# VH substitutions in an antibody Fv against a bacterial HTH arsR-type domain-containing protein

Target sequence: MPPRTYHHPDTDEIAIPRVLFALSEPLRLNMVRMLAEQGETDSIDLGPELPRSTLTHHTSLLRESGVVFVRAEGRKCMIRLREDDLEARFPGLLGTVLTGYESAADDRGEADA

Starting Fv: VH: QVQLQQSGPRLVRPSQTLSLTCAISGDSIQISFYAWSWIRQSPSRGLEWLGRTSPTPSKRNDYAVSVKSRITVNPDTSRNQFTLQLNSVTPEDTALYYCARIRKSVNVIDIWGQGTLVTVSS VL: QSALTQPASVSGSPGQSITISCTGTSSDIGGNNMVSWYQQHPDKAPKVLLREVSTRPSGVSSRFSGSKSGNTASLTISGLQAEDQADYHCSSEDSSKRYVFGGGTKLTVL

This is the structural model for those sequences.
Amino acid sequence: MPPRTYHHPDTDEIAIPRVLFALSEPLRLNMVRMLAEQGETDSIDLGPELPRSTLTHHTSLLRESGVVFVRAEGRKCMIRLREDDLEARFPGLLGTVLTGYESAADDRGEADA
Amino acid sequence: QVQLQQSGPRLVRPSQTLSLTCAISGDSIQISFYAWSWIRQSPSRGLEWLGRTSPTPSKRNDYAVSVKSRITVNPDTSRNQFTLQLNSVTPEDTALYYCARIRKSVNVIDIWGQGTLVTVSS
Amino acid sequence: QSALTQPASVSGSPGQSITISCTGTSSDIGGNNMVSWYQQHPDKAPKVLLREVSTRPSGVSSRFSGSKSGNTASLTISGLQAEDQADYHCSSEDSSKRYVFGGGTKLTVL
């Protein structure tokens, strides 16, 4: 079988409104936080309790915005942050967003995600 | 642009605690995709990772097995710095100590401090 | 007592290519792609050359390349220059998510 190919925007095509939309959903923010912490991850592990169609929807939004890179690895769908590309386009953006997300989560306590 | 500046004593007596401080400029210690680490270097052992602190999203510390019982790495977010405490030092702890930044997602040390040579002797 | 084994020294002449090996186990080099290489000139802090086996950070010459096979990672320096004379250190992540270094390799440019 030929490997699956995922469509990604080139770095110069990454646009701020699409990035902001991709990061506007708490579920996607948590996926991005997990990727920042642990690196490249199987998509199933980013949302193990999600229906597959829901998982694909969210990971496709992250991919199409340029926030993540997706590659096939056998039967797995491996996802990583495009940290260098986002930093080149929007210096400091990802760090500020994640720091803000984590501070708000800490204020409400861990169990009250 | 981001710089790590180390400070602390260069001579420590056996059985005492080695304490070093690393001040961060140009970046916040609370940026969630970095961890902050201590590494030492000696002629006999080369580079040796000692431990790291990852203050966000929840504070997490990881330590090398060889020093786990004696080491503490603490962030100080109000001063934008982090510290190393190594208890009960012996002459074998004599080394050049570095603080460093780790980019967590790719587990790479991308910024190193200037180094502090610490001698442990009577 | 380094977790990863590197040759103590290697040498080459200007313009040649050399390769430095870094051998671990299936629990580190063989178990993941978190392999990095650092260059250290005398009296200087190390600086990163490669991450994730072969990825060059911005500003690192394409003369530096990396690969991995089984439990052995390799750094290749092509077109040797006098300024490449330095110590070279590999690192990996072990099975307990701890950071481990090789013993270091002194490169002499003849």

The modelled site on this HTH arsR-type domain-containing protein was mostly helical. It combined acidic target residues (E37, E83, D84, E102 and D106) with small or nonpolar ones (L35, A36, L94, G95 and L98), along with R33, T99 and the loop residues G39 and D112.

Nothing here was measured: the structures were predicted, and each effect on binding was a computational judgment drawn from how a structure prediction model rated the interface. Each mutant was made from and compared with the reference, meaning the best design at that point. Residues were numbered sequentially along each chain, without an antibody numbering scheme.

## VH S105->W

VH S105, in CDR-H3, was replaced by the much larger tryptophan. The starting Fv could not be placed reliably on the target, so the serine had no assignable contacts. Computed binding went down. The mutant's placement was also uncertain, leaving excess bulk as a possible but unconfirmed cause.

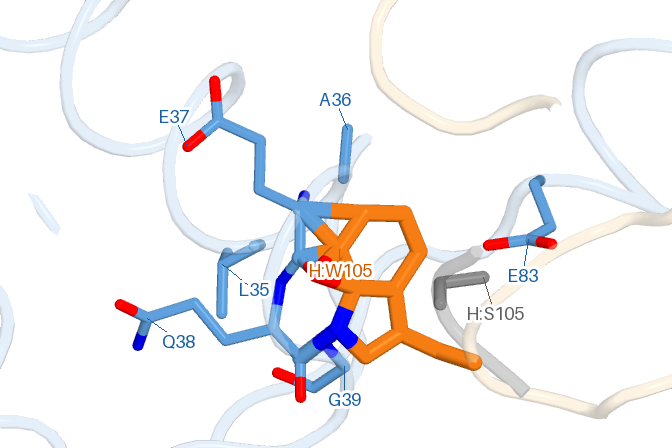
VH S105->W near target A36, E37, G39 and E83, with the old side chain in gray, the new one in orange and target residues in blue. Throughout, dashed lines are the polar contacts of just the one model drawn; the description keeps to bonds found in a majority of the models.

## VH R103->N

This substitution exchanged a long, positive CDR-H3 side chain for a short, neutral amide. The partners of VH R103 in the starting Fv were unknown. The mutant was predicted to bind more weakly and was set aside. It gave no dependable structure of the complex, though losing a positive charge could plausibly hurt against an acidic site.

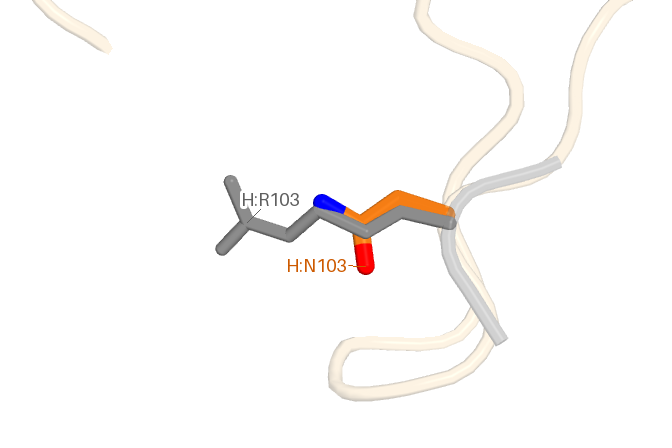
VH R103->N, with the old binder laid onto the new pose and no target residue near enough to draw.

## VH P57->R

In CDR-H2, VH P57, whose contacts were likewise undefined, became arginine. Computed binding went up sharply, and this mutant became the reference.

The Fv now adopted a well-defined pose. The backbone of VH R57 hydrogen-bonded to target E102, and the residue also lay against target D106 and hydrogen-bonded to its backbone. Proline restricts loop shape and lacks a backbone NH, so its removal may have mattered more than the particular side chain that replaced it.

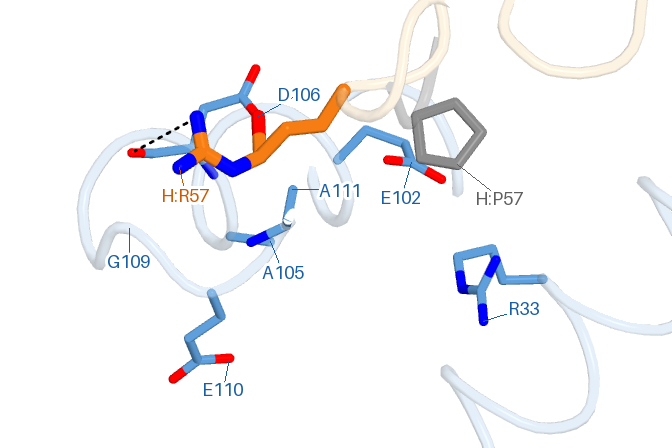
VH P57->R with target R33, E102, A105 and D106.

## VH K104->L

VH K104 in CDR-H3 rested against target E37 and formed a salt bridge with it. Changing it to leucine left predicted binding about level, and the reference kept lysine.

Leucine still touched target E37, without the charge pairing. Elsewhere, VH F33 gained contact with target L98, while the backbone hydrogen bonds from VH Q30 and VH S32 to target T99 disappeared, as did the contact between VH T56 and target E102. Either the salt bridge contributed little or the new packing offset the losses.

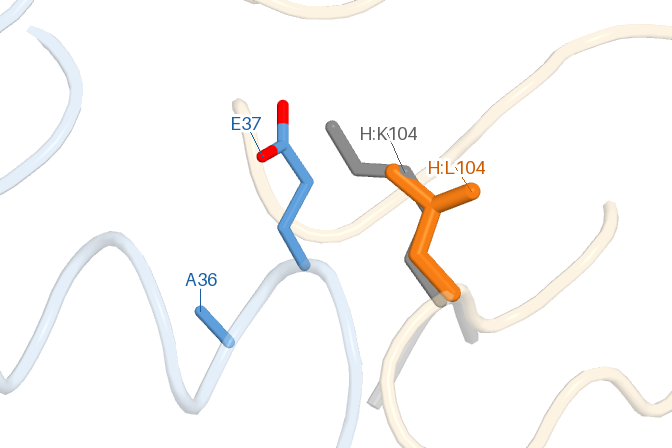
VH K104->L beside target A36 and E37.

## VH S105->R

Arginine replaced VH S105. In the reference, this serine sat against target A36, made backbone-to-backbone hydrogen bonds with target A36 and G39, and hydrogen-bonded to target E83. The substitution was computed to be strongly unfavorable.

The mutant had no trustworthy pose. With the two backbones so close, there was probably no room for arginine, however well its charge might have suited target E83.

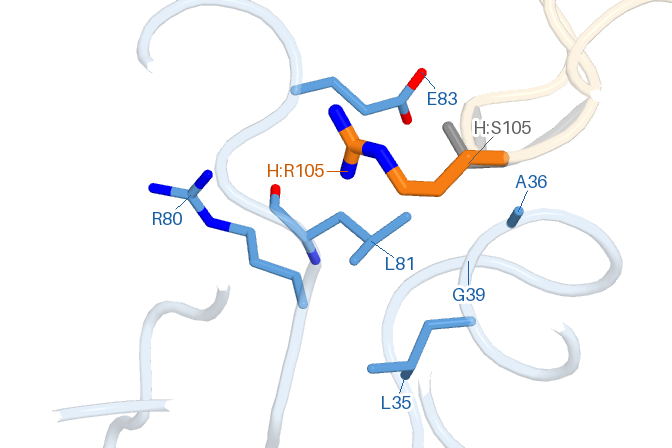
VH S105->R laid onto the earlier design's pose, with target L35, A36, G39, R80, L81 and E83.

## VH S105->N

The same serine, with its hydrogen bonds to target A36, G39 and E83, was changed to asparagine, another compact polar residue. The mutant was predicted to bind far more weakly. Its contacts could not be read with confidence. An ability to hydrogen-bond was apparently insufficient, perhaps because the amide needed more space and a different geometry than the hydroxyl.

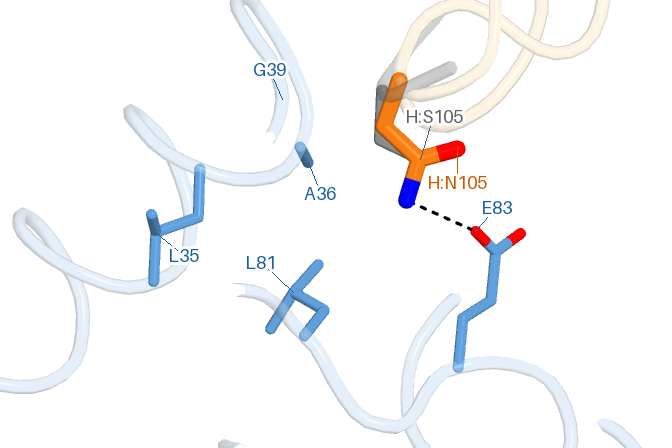
VH S105->N among target L35, A36, G39, L81 and E83.

## VH R103->E

VH R103 lay along target E83 and formed salt bridges with target E83 and D84. Glutamate was put in its place, and computed binding fell steeply. The Fv no longer had a reliable placement. The likely cause was that the charge reversal both removed the salt bridges and set a carboxylate against an acidic patch.

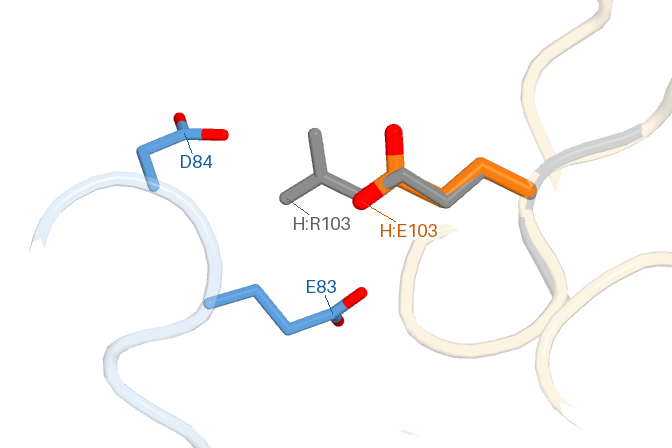
VH R103->E laid onto the earlier design's pose, beside target E83 and D84.

## VH F33->K

Lysine was substituted for VH F33, a CDR-H1 residue whose ring rested on target L94 and G95. This was predicted to diminish binding greatly, and no credible pose emerged. A leucine and a glycine offer a largely nonpolar surface, so lysine would probably have had to shed water there without a countercharge in return.

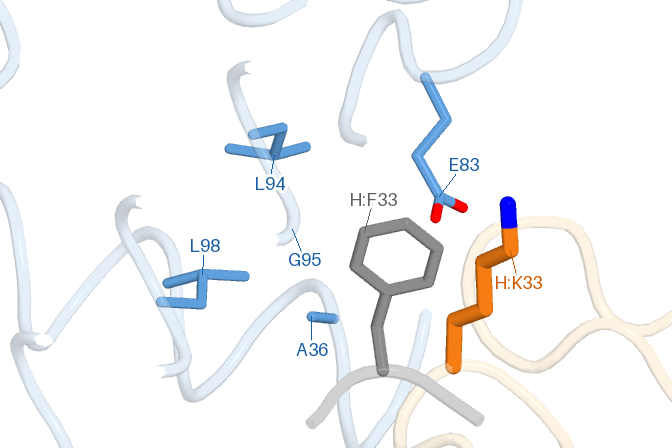
VH F33->K with target L94, G95 and L98, as well as A36 and E83.

## VH S105->I

Isoleucine introduced a branched hydrocarbon where VH S105 had touched target A36 and hydrogen-bonded to target A36, G39 and E83. Computed binding dropped by a wide margin. The complex was too uncertain to interpret, but isoleucine could not have kept a side-chain hydrogen bond to target E83, and its bulk may have pushed the backbones apart.

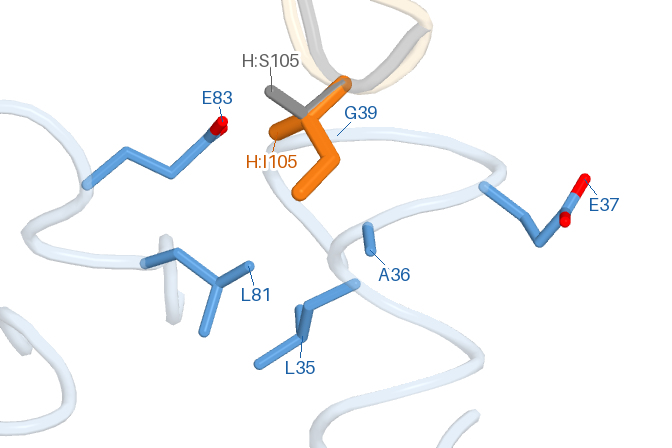
VH S105->I laid onto the earlier design's pose, near target A36, E37, G39 and E83.

## VH S105->T

Threonine retained the hydroxyl of VH S105 and added a methyl group, at the position facing target A36, G39 and E83. The substitution was computed to be highly unfavorable, and the reference kept serine.

The pose was again unresolved. Tryptophan, arginine, asparagine, isoleucine and threonine are all larger than serine, and all had lowered predicted binding. That pattern suggested a tight limit on space or on loop shape.

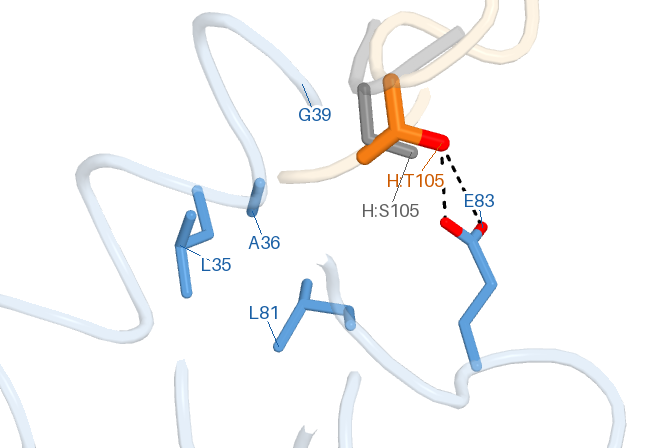
VH S105->T with target L35, A36, G39, L81 and E83.

## VH F33->L

The aromatic ring of VH F33, in contact with target L94 and G95, was exchanged for the smaller, aliphatic side chain of leucine. The mutant was predicted to bind much more tightly and became the reference, carrying VH P57->R and VH F33->L.

VH L33 touched the same target residues. The backbone hydrogen bond from VH Q30 to target T99 and the contact between VH T56 and target E102 were lost, so the contacts alone did not explain the gain. Considering the lysine result too, the patch seemed to prefer a nonpolar side chain, with leucine perhaps fitting it more closely than a rigid ring.

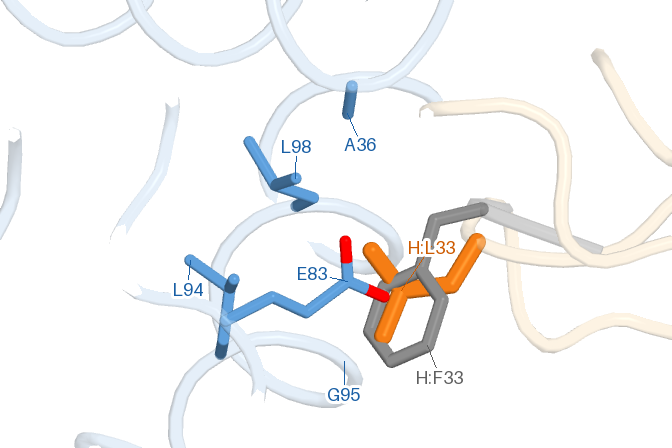
VH F33->L near target A36, E83, L94, G95 and L98.

## VH R103->K

VH R103, salt-bridged to target E83 and D84, was changed to lysine, which carries the same charge. Computed binding went down, so arginine stayed.

VH K103 still lay against target E83 and paired with target D84, but the salt bridge to E83 was gone. Arginine's broad guanidinium group probably spanned the neighboring carboxylates in a way that lysine's amine could not. Asparagine and glutamate would not have supplied that bridge either.

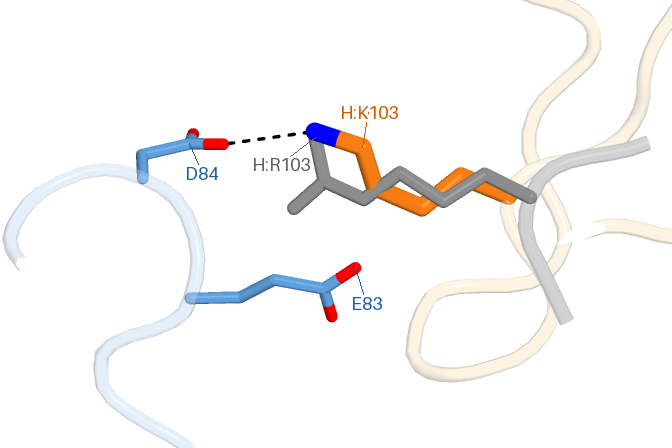
VH R103->K beside target E83 and D84.

## VH Q30->N

VH Q30 in CDR-H1, which only grazed target T99, was shortened to asparagine. Predicted binding was essentially unchanged, and the substitution was not carried forward. VH N30 made the same marginal contact. VH R57 regained a backbone hydrogen bond to target E102 that the reference by then lacked, with no evident benefit.

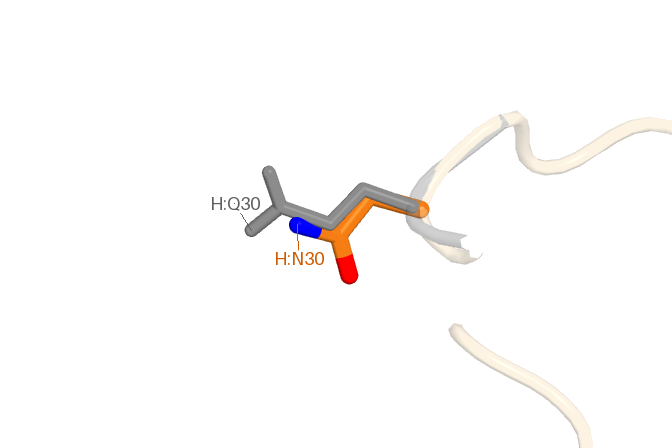
VH Q30->N, with no target residue close enough to be shown.

## VH Q30->E

Glutamate added a negative charge at VH Q30 while preserving the shape of the residue that brushed target T99. The effect was computed to be roughly neutral, and the reference stood. VH E30 also scarcely reached target T99. This position probably lay too far toward the rim for its length or charge to matter much.

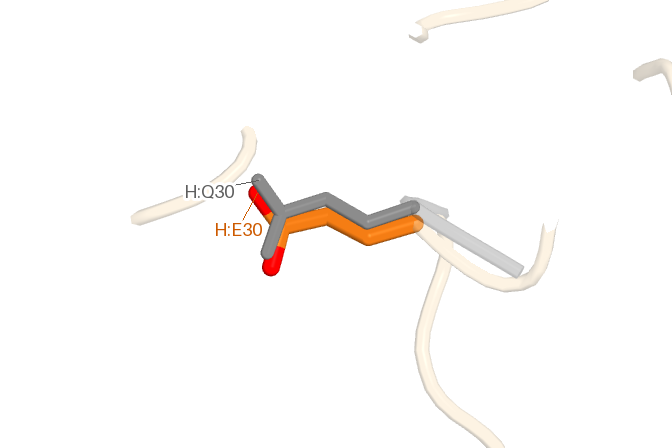
VH Q30->E, with no target residue within drawing distance.

## VH S32->P

VH S32 in CDR-H1, whose backbone hydrogen-bonded to target T99, was replaced by proline. The substitution was predicted to boost binding, and it joined VH P57->R and VH F33->L in the reference.

The hydrogen bond was lost, but VH P32 nestled against target L98, T99 and E102. Broader packing along the helix likely outweighed that loss, and the ring may also have steadied the loop next to VH L33.

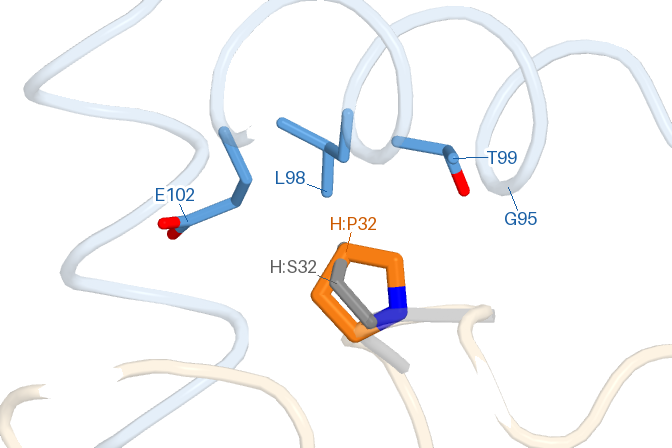
VH S32->P with target G95, L98, T99 and E102.

## VH R57->N

Asparagine replaced VH R57, which in this reference leaned on target D106 and D112. Computed binding stayed about the same, and arginine was retained.

VH N57 touched and hydrogen-bonded to target R33 and E37, including the backbone of R33, while its own backbone hydrogen-bonded to target E102. Quite different side chains thus served similarly through different partners. This supported the inference that the earlier gain at this position came mainly from removing proline.

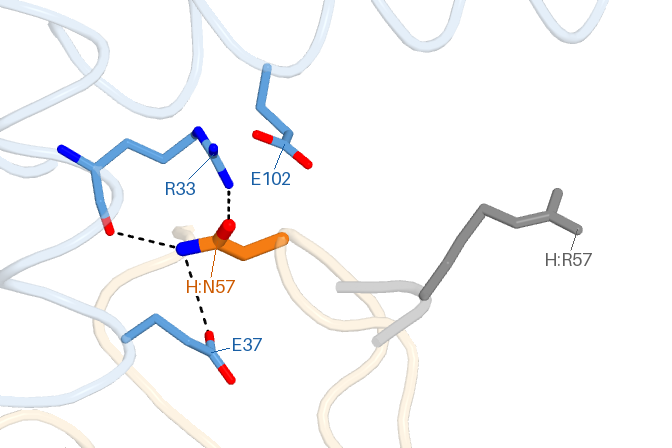
VH R57->N with target R33, E37 and E102, the old binder laid onto the new pose.

## VH S32->P, F33->L and P57->R together

The best design of the series carried these three substitutions and was predicted to bind far more tightly than the starting Fv, with a confidently modelled interface.

Its sequence: VH: QVQLQQSGPRLVRPSQTLSLTCAISGDSIQIPLYAWSWIRQSPSRGLEWLGRTSPTRSKRNDYAVSVKSRITVNPDTSRNQFTLQLNSVTPEDTALYYCARIRKSVNVIDIWGQGTLVTVSS VL: QSALTQPASVSGSPGQSITISCTGTSSDIGGNNMVSWYQQHPDKAPKVLLREVSTRPSGVSSRFSGSKSGNTASLTISGLQAEDQADYHCSSEDSSKRYVFGGGTKLTVL

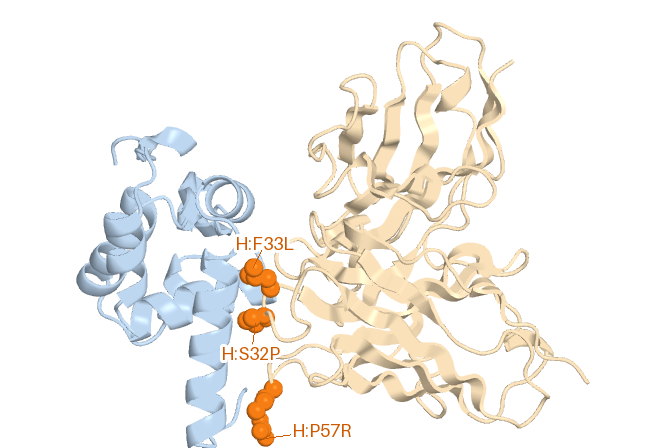
The whole complex, with the target in pale blue, the binder in pale orange and the side chains from VH S32->P, F33->L and P57->R as orange spheres.

## What the predictions favored against this target

In CDR-H3, the predictions favored arginine at VH 103, bridging target E83 and D84, and serine at VH 105, lying close against target A36 and hydrogen-bonding to target E83. Framework residue VL R51 also formed a salt bridge with target D84, though it was never varied.

In CDR-H1, they favored compact nonpolar side chains along the target helix: leucine at VH 33 on target L94 and G95, and proline at VH 32 on target L98, T99 and E102. VH I31 on target G95 and, in CDR-H2, VH T56 hydrogen-bonded to target E37 also belonged to the interface, but their importance went untested.

Other positions allowed more choice. Arginine and asparagine were about equal at VH 57, as were lysine and leucine at VH 104, and glutamine, asparagine and glutamate at VH 30.

The predictions argued against proline at VH 57, anything larger than serine at VH 105, lysine at VH 33, and replacing arginine at VH 103, even with lysine. Although the site was acidic, positive charge was not favored everywhere, and each side chain apparently had to suit the size and chemistry of the particular patch it faced.